# A minibinder against a bacterial DUF4364 family protein

The starting design is a 63-residue minibinder whose three helices and connecting loops wrap around the target, a bacterial DUF4364 family protein.

Target sequence: MAKDSMVLCGANSYEEKYYLGESFRSLPQSVQDELKIMCVLFVHDVGGIFLIEYDAEGKLQFKTEAAEGDYTYDEIGAALKVKELQRKKEGLMRSLELYYQVVIDGAREIHV

Starting binder: QPVRRLSDEELREYQEKNGLLSPDAEDYDPKEDVRELARRNDAEGALRDLRRFLRERGVPVPN

Computed backbone of the complex, before any changes:
């Protein structure tokens, strides 16, 4: 059956919280640090909530959301920052997709 | 670009669904963490470390 999406990480400027999915604690520490930097700096610059998640096909997606009454949220800036991250972090994102296939999906496939 | 906004209830459900209200989520200090993270940032090193990690597990990775 189809797999659900899976959160890699995200930051929430309203609660000042950062989350890294438990399945990703085996990533090298420098990668965990880079993910936190990406998420925290993103919401610092534009507000709202920023999430990086794997879709059902195991591809990483950047998601942005804001509260209805958040008049400080910079939706134009958020869209520009997402495009910048997509371009600048393409190599990292592709490698994180391979990590998911080997470590998360591979646990599903590796033995019977 | 269309503005995507969530009601208070939708925002709470979105955060809960995605782990952002979890006890495992960590507090961050926007001023202190941003400054420290920017100082310690090594994006190229992180990518190299991940590719090395994958190679050690037998995964062929592009340069």
């Amino acid at each position: 059956m189809a797999k659900d999406s899976m959160v890699l990480c995200g930051a929430n400027s309203y609660e000042e919280k950062y989350y890294l999915g438990e399945s990703f604690r085996s990533l090298p520490q420098s990668v965990q640090d880079e993910l936190k930097i990406m998420c925290v700096l993103f919401v610092h610059d534009v507000g709202g909530i920023f999430l990086i998640e794997y879709d059902a096909e195991g591809k990483l997606q950047f998601k942005t959301e804001a509260a209805e009454g958040d008049y400080t949220y910079d939706e134009i800036g958020a869209a520009l920052k997402v495009k910048e991250l997509q371009r600048k972090k393409e190599g990292l994102m592709r490698s994180l997709e391979l990590y998911y296939q080997v470590v998360i999906d591979g646990a599903r496939e590796i033995h019977v | 670009q269309p503005v995507r906004r969530l009601s208070d209830e939708e925002l709470r459900e979105y955060q809960e669904k995605n782990g952002l209200l979890s006890p495992d989520a960590e507090d961050y200090d926007p001023k202190e963490d941003v400054r420290e993270l920017a100082r310690r940032n090594d994006a190229e090193g992180a990518l190299r470390d991940l590719r090395r990690f994958l190679r050690e597990r037998g995964v062929p990775v592009p340069n």

The binder's N-terminal loop runs along target Glu65 to Glu68, and helix 1 rests near target Ile49. A central loop pairs its backbone with target Glu16 and Tyr18. Helix 2 covers target Ile37 to His44, while helix 3 lies against target Pro28 to Glu34 and Gly91 to Tyr99.

All structures and effects on binding described here come from calculation, not experiment. Each variant mutates the binder and is compared with the best design so far.

## The loops and helix 3

L20D+P30S+F53M leaves predicted affinity about level. Binder positions 20 and 30 give up their packing on target Gly10 to Asn12 and Glu16, while Met53 takes over the phenylalanine's place on target Pro28 and Tyr99. New backbone hydrogen bonds from binder Arg4 may offset the losses. The starting design is kept.

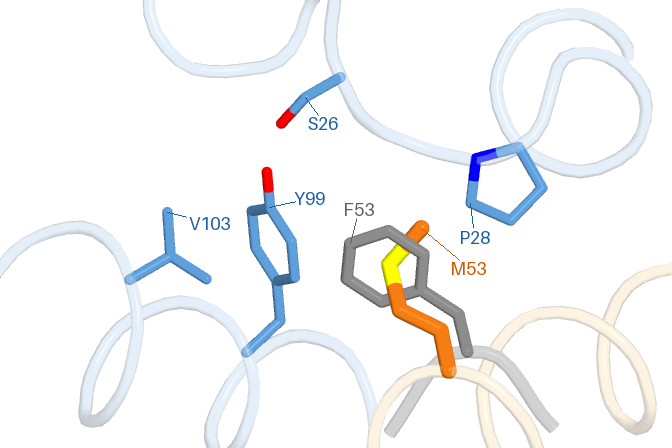
F53M near target Pro28 and Tyr99, with the old side chain gray, the new one orange and target residues blue. Only one of the repeated predictions is pictured each time, with dashes for its possible hydrogen bonds; the discussion ignores those that don't recur across predictions.

R5H+D42N+L47V is disfavored by the calculation. Binder His5 replaces arginine's salt bridge to target Glu75 with a hydrogen bond, and the shorter Val47 touches target Leu92 but no longer Gly91. Binder Asn42 gains a backbone hydrogen bond to target Glu34. Thinner packing under helix 3 could contribute, though no mutation is tested alone.

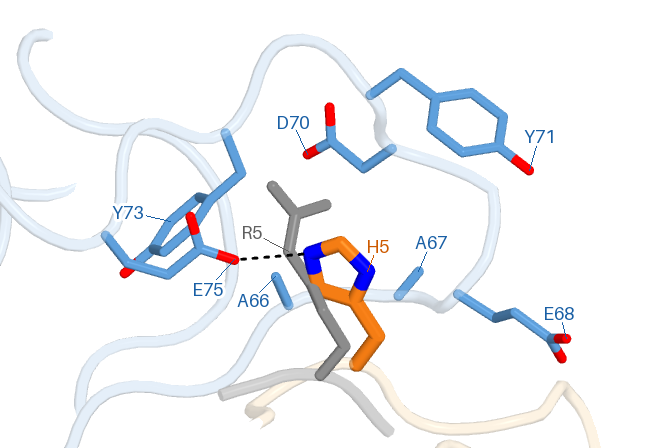
R5H beside target Ala66 to Glu68 and Glu75.

With L11K+V34I+L50Y, predicted affinity falls sharply, and no reliable binding pose emerges. Binder Leu11 normally lies on target Tyr14 and Ile49, Val34 on target Leu41 and His44, and Leu50 on target Ser95, Leu96 and Tyr99. A charge at 11 or a bulky ring at 50 plausibly disrupts these largely nonpolar sites.

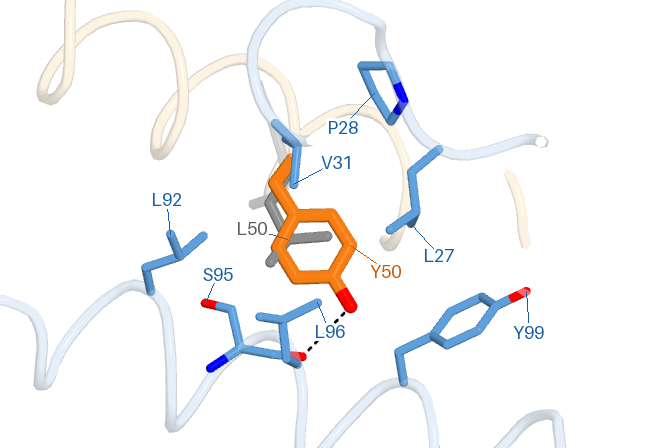
L50Y among target Leu92, Ser95, Leu96 and Tyr99.

## Along the target's strands and helices

L6Y+V34Y+A46V makes little difference to predicted affinity and is not adopted. Binder Tyr6 keeps the backbone pairing with target Ala66 and Glu68 and adds a hydrogen bond to Glu65. Binder Tyr34 shifts from target His44 to Val40, and Val46 retains alanine's contacts with target Ser30, Val31 and Glu34. These sites seem to have some spare room.

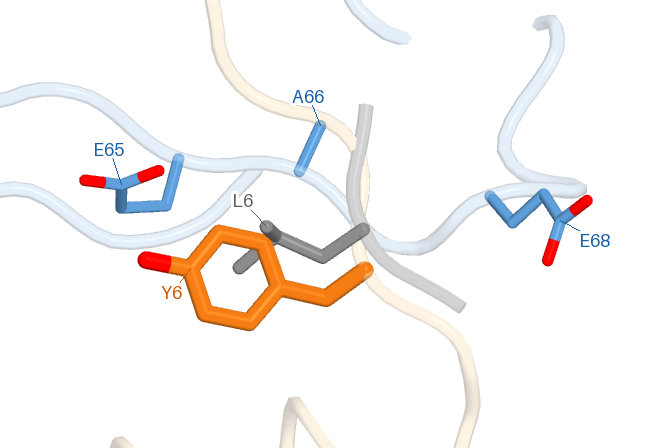
L6Y next to target Glu65, Ala66 and Glu68.

Q1L+L37F+A46K is expected to hurt binding greatly. Binder position 1 hardly engages the target either way. Binder Phe37 trades target Val40 for Leu41, while Lys46 loses target Val31, and helix 3 sheds packing farther along. A site that accepts alanine or valine may be unsuited to a long, charged lysine, although the ring at 37 could also be responsible.

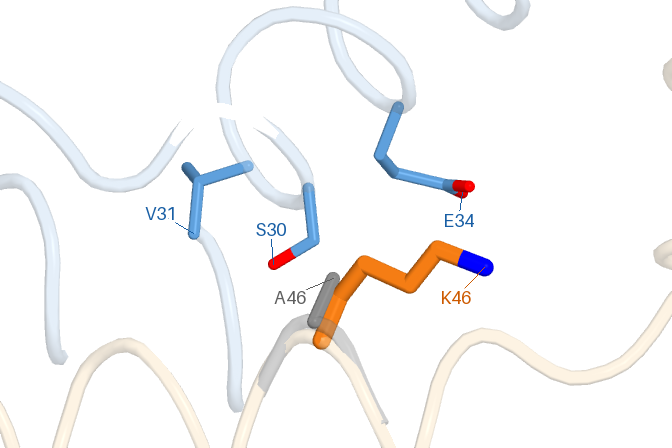
A46K facing target Ser30, Val31 and Glu34.

The calculation is indifferent to E26V+D27V+F53L, so the starting design stays. The two valines remove salt bridges to target Lys36 and Lys17, but binder residue 26 still pairs its backbone with target Tyr18. Binder Leu53 covers target Pro28 and Tyr99 as before. The salt bridges appear dispensable, though a new one from binder Asp24 to target Arg25 may compensate.

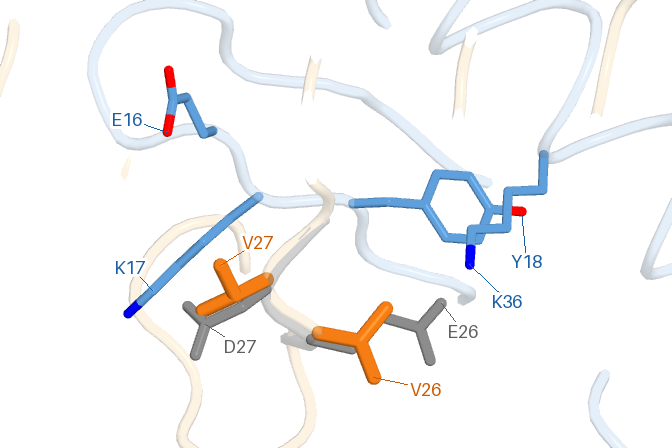
E26V and D27V near target Lys17, Tyr18 and Lys36.

Predicted affinity falls with L6I+S22D+L54Q. Binder Ile6 retains its backbone bonds but stops packing on target Glu65, and Asp22 settles against target Tyr19. Binder Gln54 hydrogen-bonds to the backbone of target Ser95 but leaves Leu98. A polar amide may be a poor substitute for leucine on this greasy patch.

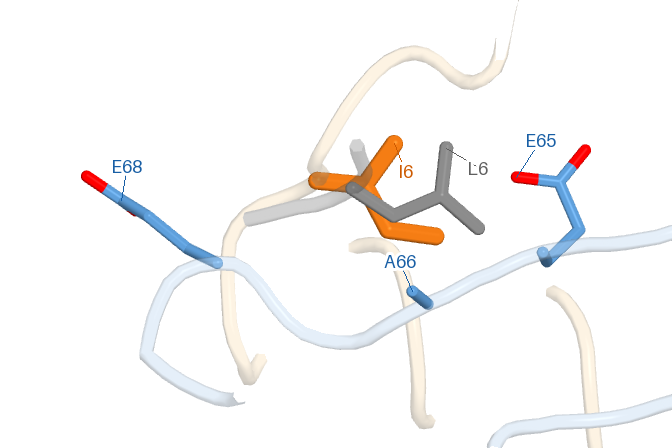
L6I beside target Glu65, Ala66 and Glu68.

L6M+Q15F+E26G is likewise disfavored. Binder Met6 preserves leucine's contacts, although neighboring Arg5 loosens. Binder Phe15 exchanges a hydrogen bond to target Asn12 for packing on Tyr19. Gly26 keeps the backbone pairing with target Tyr18 but loses the side-chain contacts there and with Lys36. Since valine is tolerated at 26, glycine's flexibility is a likelier liability than the missing charge.

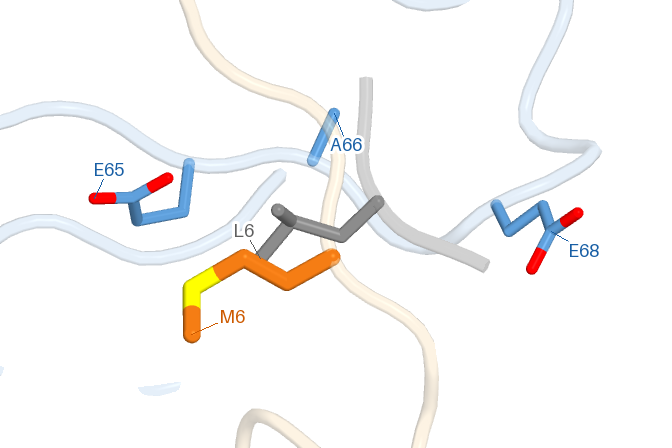
L6M against target Glu65, Ala66 and Glu68.

## The outer helices and the central loop

For Y14I+L50Q+R57Y, predicted affinity drops steeply and the complex cannot be modelled with confidence. The mutations remove binder Tyr14 from target Ile49 and Glu65, make position 50 polar, and replace the peripheral Arg57. Both replacements of binder Leu50 accompany loss of the pose, which suggests, without proving, that this site needs a nonpolar residue of leucine's size.

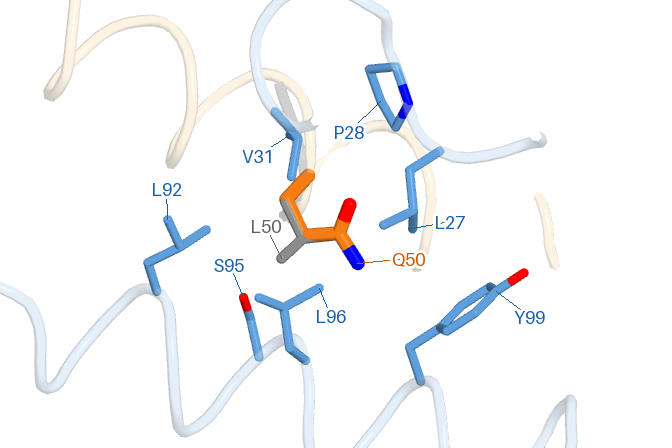
L50Q among target Leu92, Ser95, Leu96 and Tyr99.

E26P+D27W+L37M is expected to hurt binding. Proline has no amide hydrogen to donate, and binder Pro26 loses the backbone pairing with target Tyr18, a plausible cause. Binder Trp27 lies on target Lys17 without a salt bridge, and Met37 keeps target Ile37 but releases Val40.

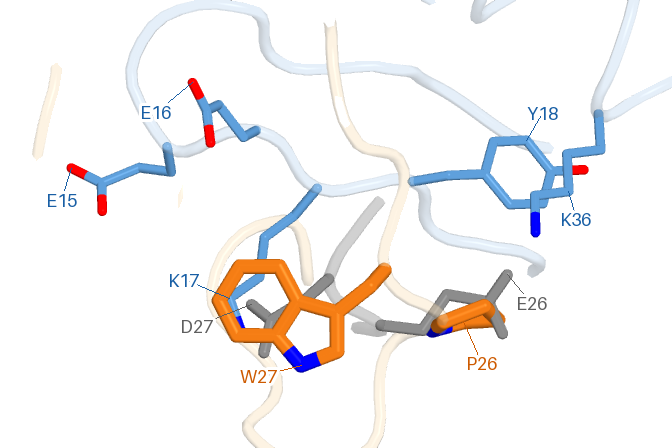
D27W and E26P near target Lys17, Tyr18 and Lys36.

Q15M+Y28M+A43S is favored by the calculation and becomes the best design so far. Binder Met15 gives up the hydrogen bond to target Asn12 but packs on Asn12, Glu15 and Ile49. Binder Met28 keeps tyrosine's contacts and extends to target Tyr18, Val43 and His44, perhaps because a flexible chain fits this groove better than a ring. Binder Ser43 adds hydrogen bonds to target Glu34 and Lys89. Any of these could contribute.

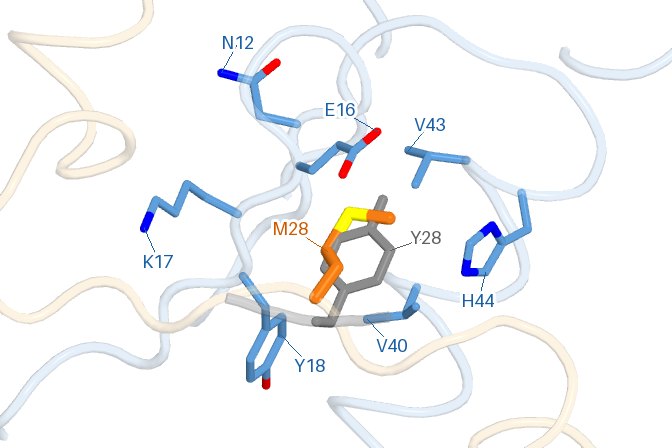
Y28M between target Glu16 to Tyr18 and Val40, Val43 and His44.

## The N-terminal loop and the approach to helix 2

On this new background, R5M+E26R+F53L has no clear predicted effect and is set aside. Binder Met5 retains only target Ala66 from arginine's broad network, so that network seems unlikely to explain the earlier result with R5H. Binder Arg26 loses the salt bridge to target Lys36 but keeps its backbone pairing, and Leu53 again covers target Pro28 and Tyr99.

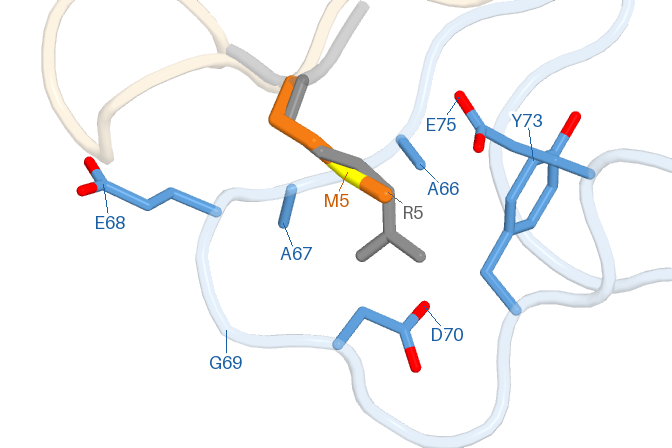
R5M near target Ala66 to Glu68, Tyr73 and Glu75.

Predicted affinity rises with D27P+D29K+V34I, and all three mutations are carried forward. Binder Pro27 and Lys29 surrender salt bridges to target Lys17 and Lys36. Lys29 instead packs on that Lys36, keeping its backbone bond to target His44, and Ile34 adds target Lys36 to its contacts with Ile37, Val40 and Leu41. Fuller packing or a loop stiffened by proline may explain the gain. V34I is thus unlikely to have caused the earlier collapse on its own.

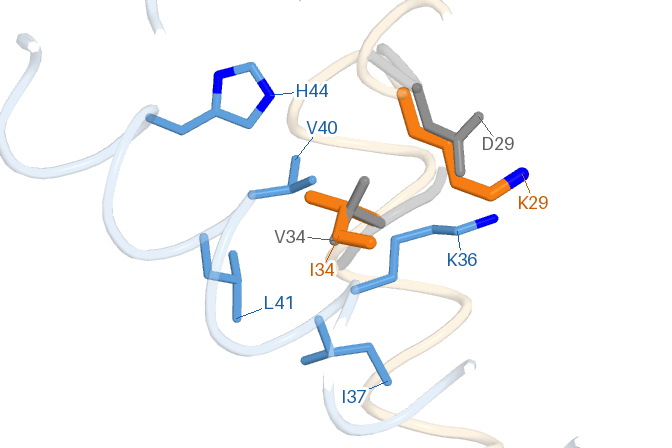
V34I and D29K near target Lys36, Ile37, Val40, Leu41 and His44.

## The rim of the interface

V3A+K17R+R51Y is neutral in the calculation and is not kept. Binder Ala3 no longer reaches target Glu75, Tyr51 forfeits a hydrogen bond to target Ser95, and binder position 17 stays clear of the target. These edge contacts apparently matter little.

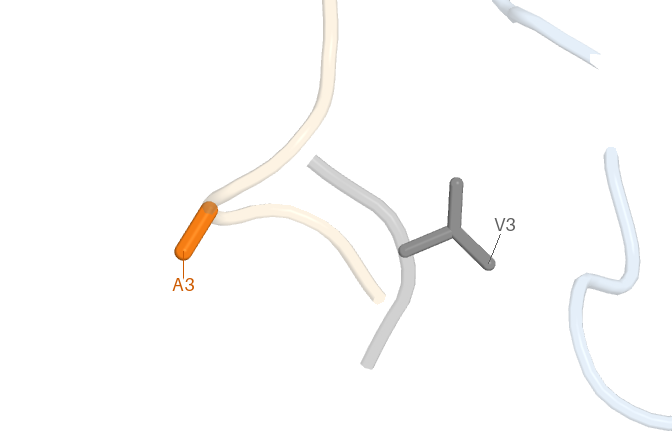
V3A, with the old binder laid onto the new pose and no target residue close enough to be drawn.

Predicted affinity also holds steady with D24E+E36A+S43A, leaving the best design so far in place. Binder Glu24 leaves target Arg25 to pack on Tyr19, near the like charge of target Glu22. Binder position 36 makes no lasting contact. Ala43 loses the hydrogen bond to target Glu34, suggesting that the serine is not essential.

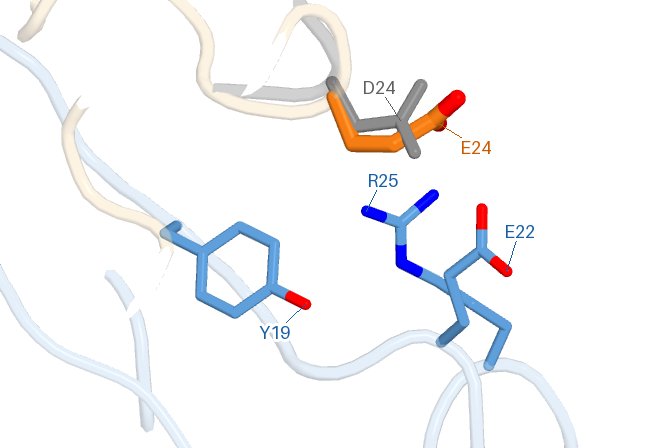
D24E near target Tyr19, Glu22 and Arg25.

## The groove beside target Val40

M28P+K29P+S43A is disfavored. Binder Pro28 loses the backbone pairing with target Glu16 and falls short of Val43, while Pro29 keeps its backbone bond to target His44 and packs on Lys36 and Val40. Ala43 again drops its hydrogen bond. Because S43A is tolerated in the preceding variant, the prolines, especially at 28, are the likelier cause.

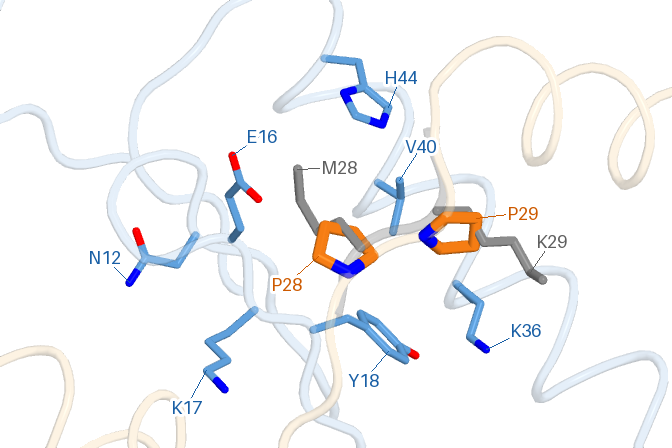
M28P and K29P near target Glu16, Lys36, Val40 and His44.

S22Y+M28E+N41R lowers predicted affinity drastically, leaving no dependable pose. Binder Ser22 had rested on target Tyr19, and Asn41 on target Ile37 with a hydrogen bond to Glu34. Glu28 would put a negative charge beside target Val40 and Glu16, an unpromising setting, though the two bulkier replacements may share the blame.

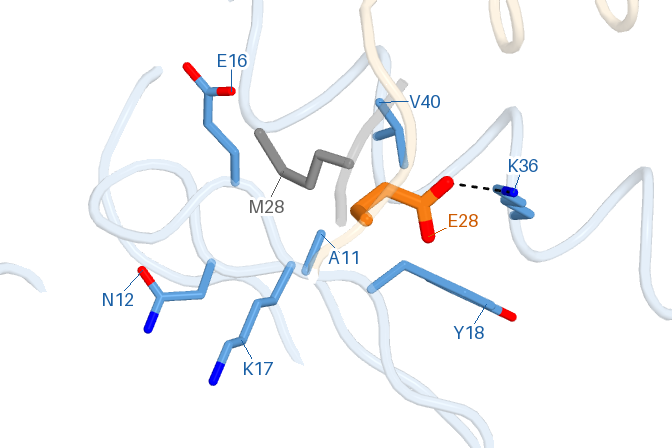
M28E near target Glu16, Lys17, Tyr18 and Val40.

## What the target asks of a binder

The best design overall carries Q15M+D27P+Y28M+D29K+V34I+A43S. Its interface is modelled with confidence, and its predicted affinity is far above that of the start.

Final binder: QPVRRLSDEELREYMEKNGLLSPDAEPMKPKEDIRELARRNDSEGALRDLRRFLRERGVPVPN

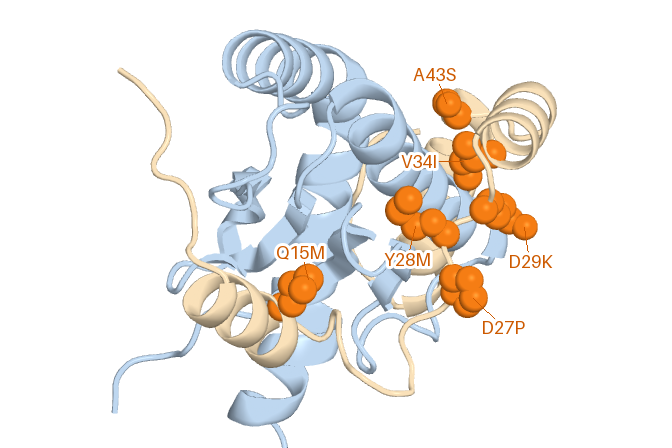
The whole final complex, with the target pale blue, the binder pale orange and side chains that differ from the start as orange spheres.

The predictions favor backbone pairing supported by well-fitted nonpolar side chains. Binder positions 6, 26 and 28 bond to the backbone of target Ala66 and Glu68, Tyr18, and Glu16, respectively. Methionine at binder 28 and isoleucine at 34 suit the surface around target Val40, with proline at 27 and lysine at 29 in the loop. Binder Leu11, Tyr14 and Met15 cover target Ile49. Leucine is the best-supported choice at binder 37, 47, 50 and 54, whereas 53 accepts phenylalanine, leucine or methionine and 46 a small nonpolar residue.

Exposed salt bridges appear more negotiable. Although every mutation is judged in combination with others, the predictions argue against proline at binder 26 or 28, glycine at 26, charge at 11, 28 or 46, and a polar or oversized side chain at 50.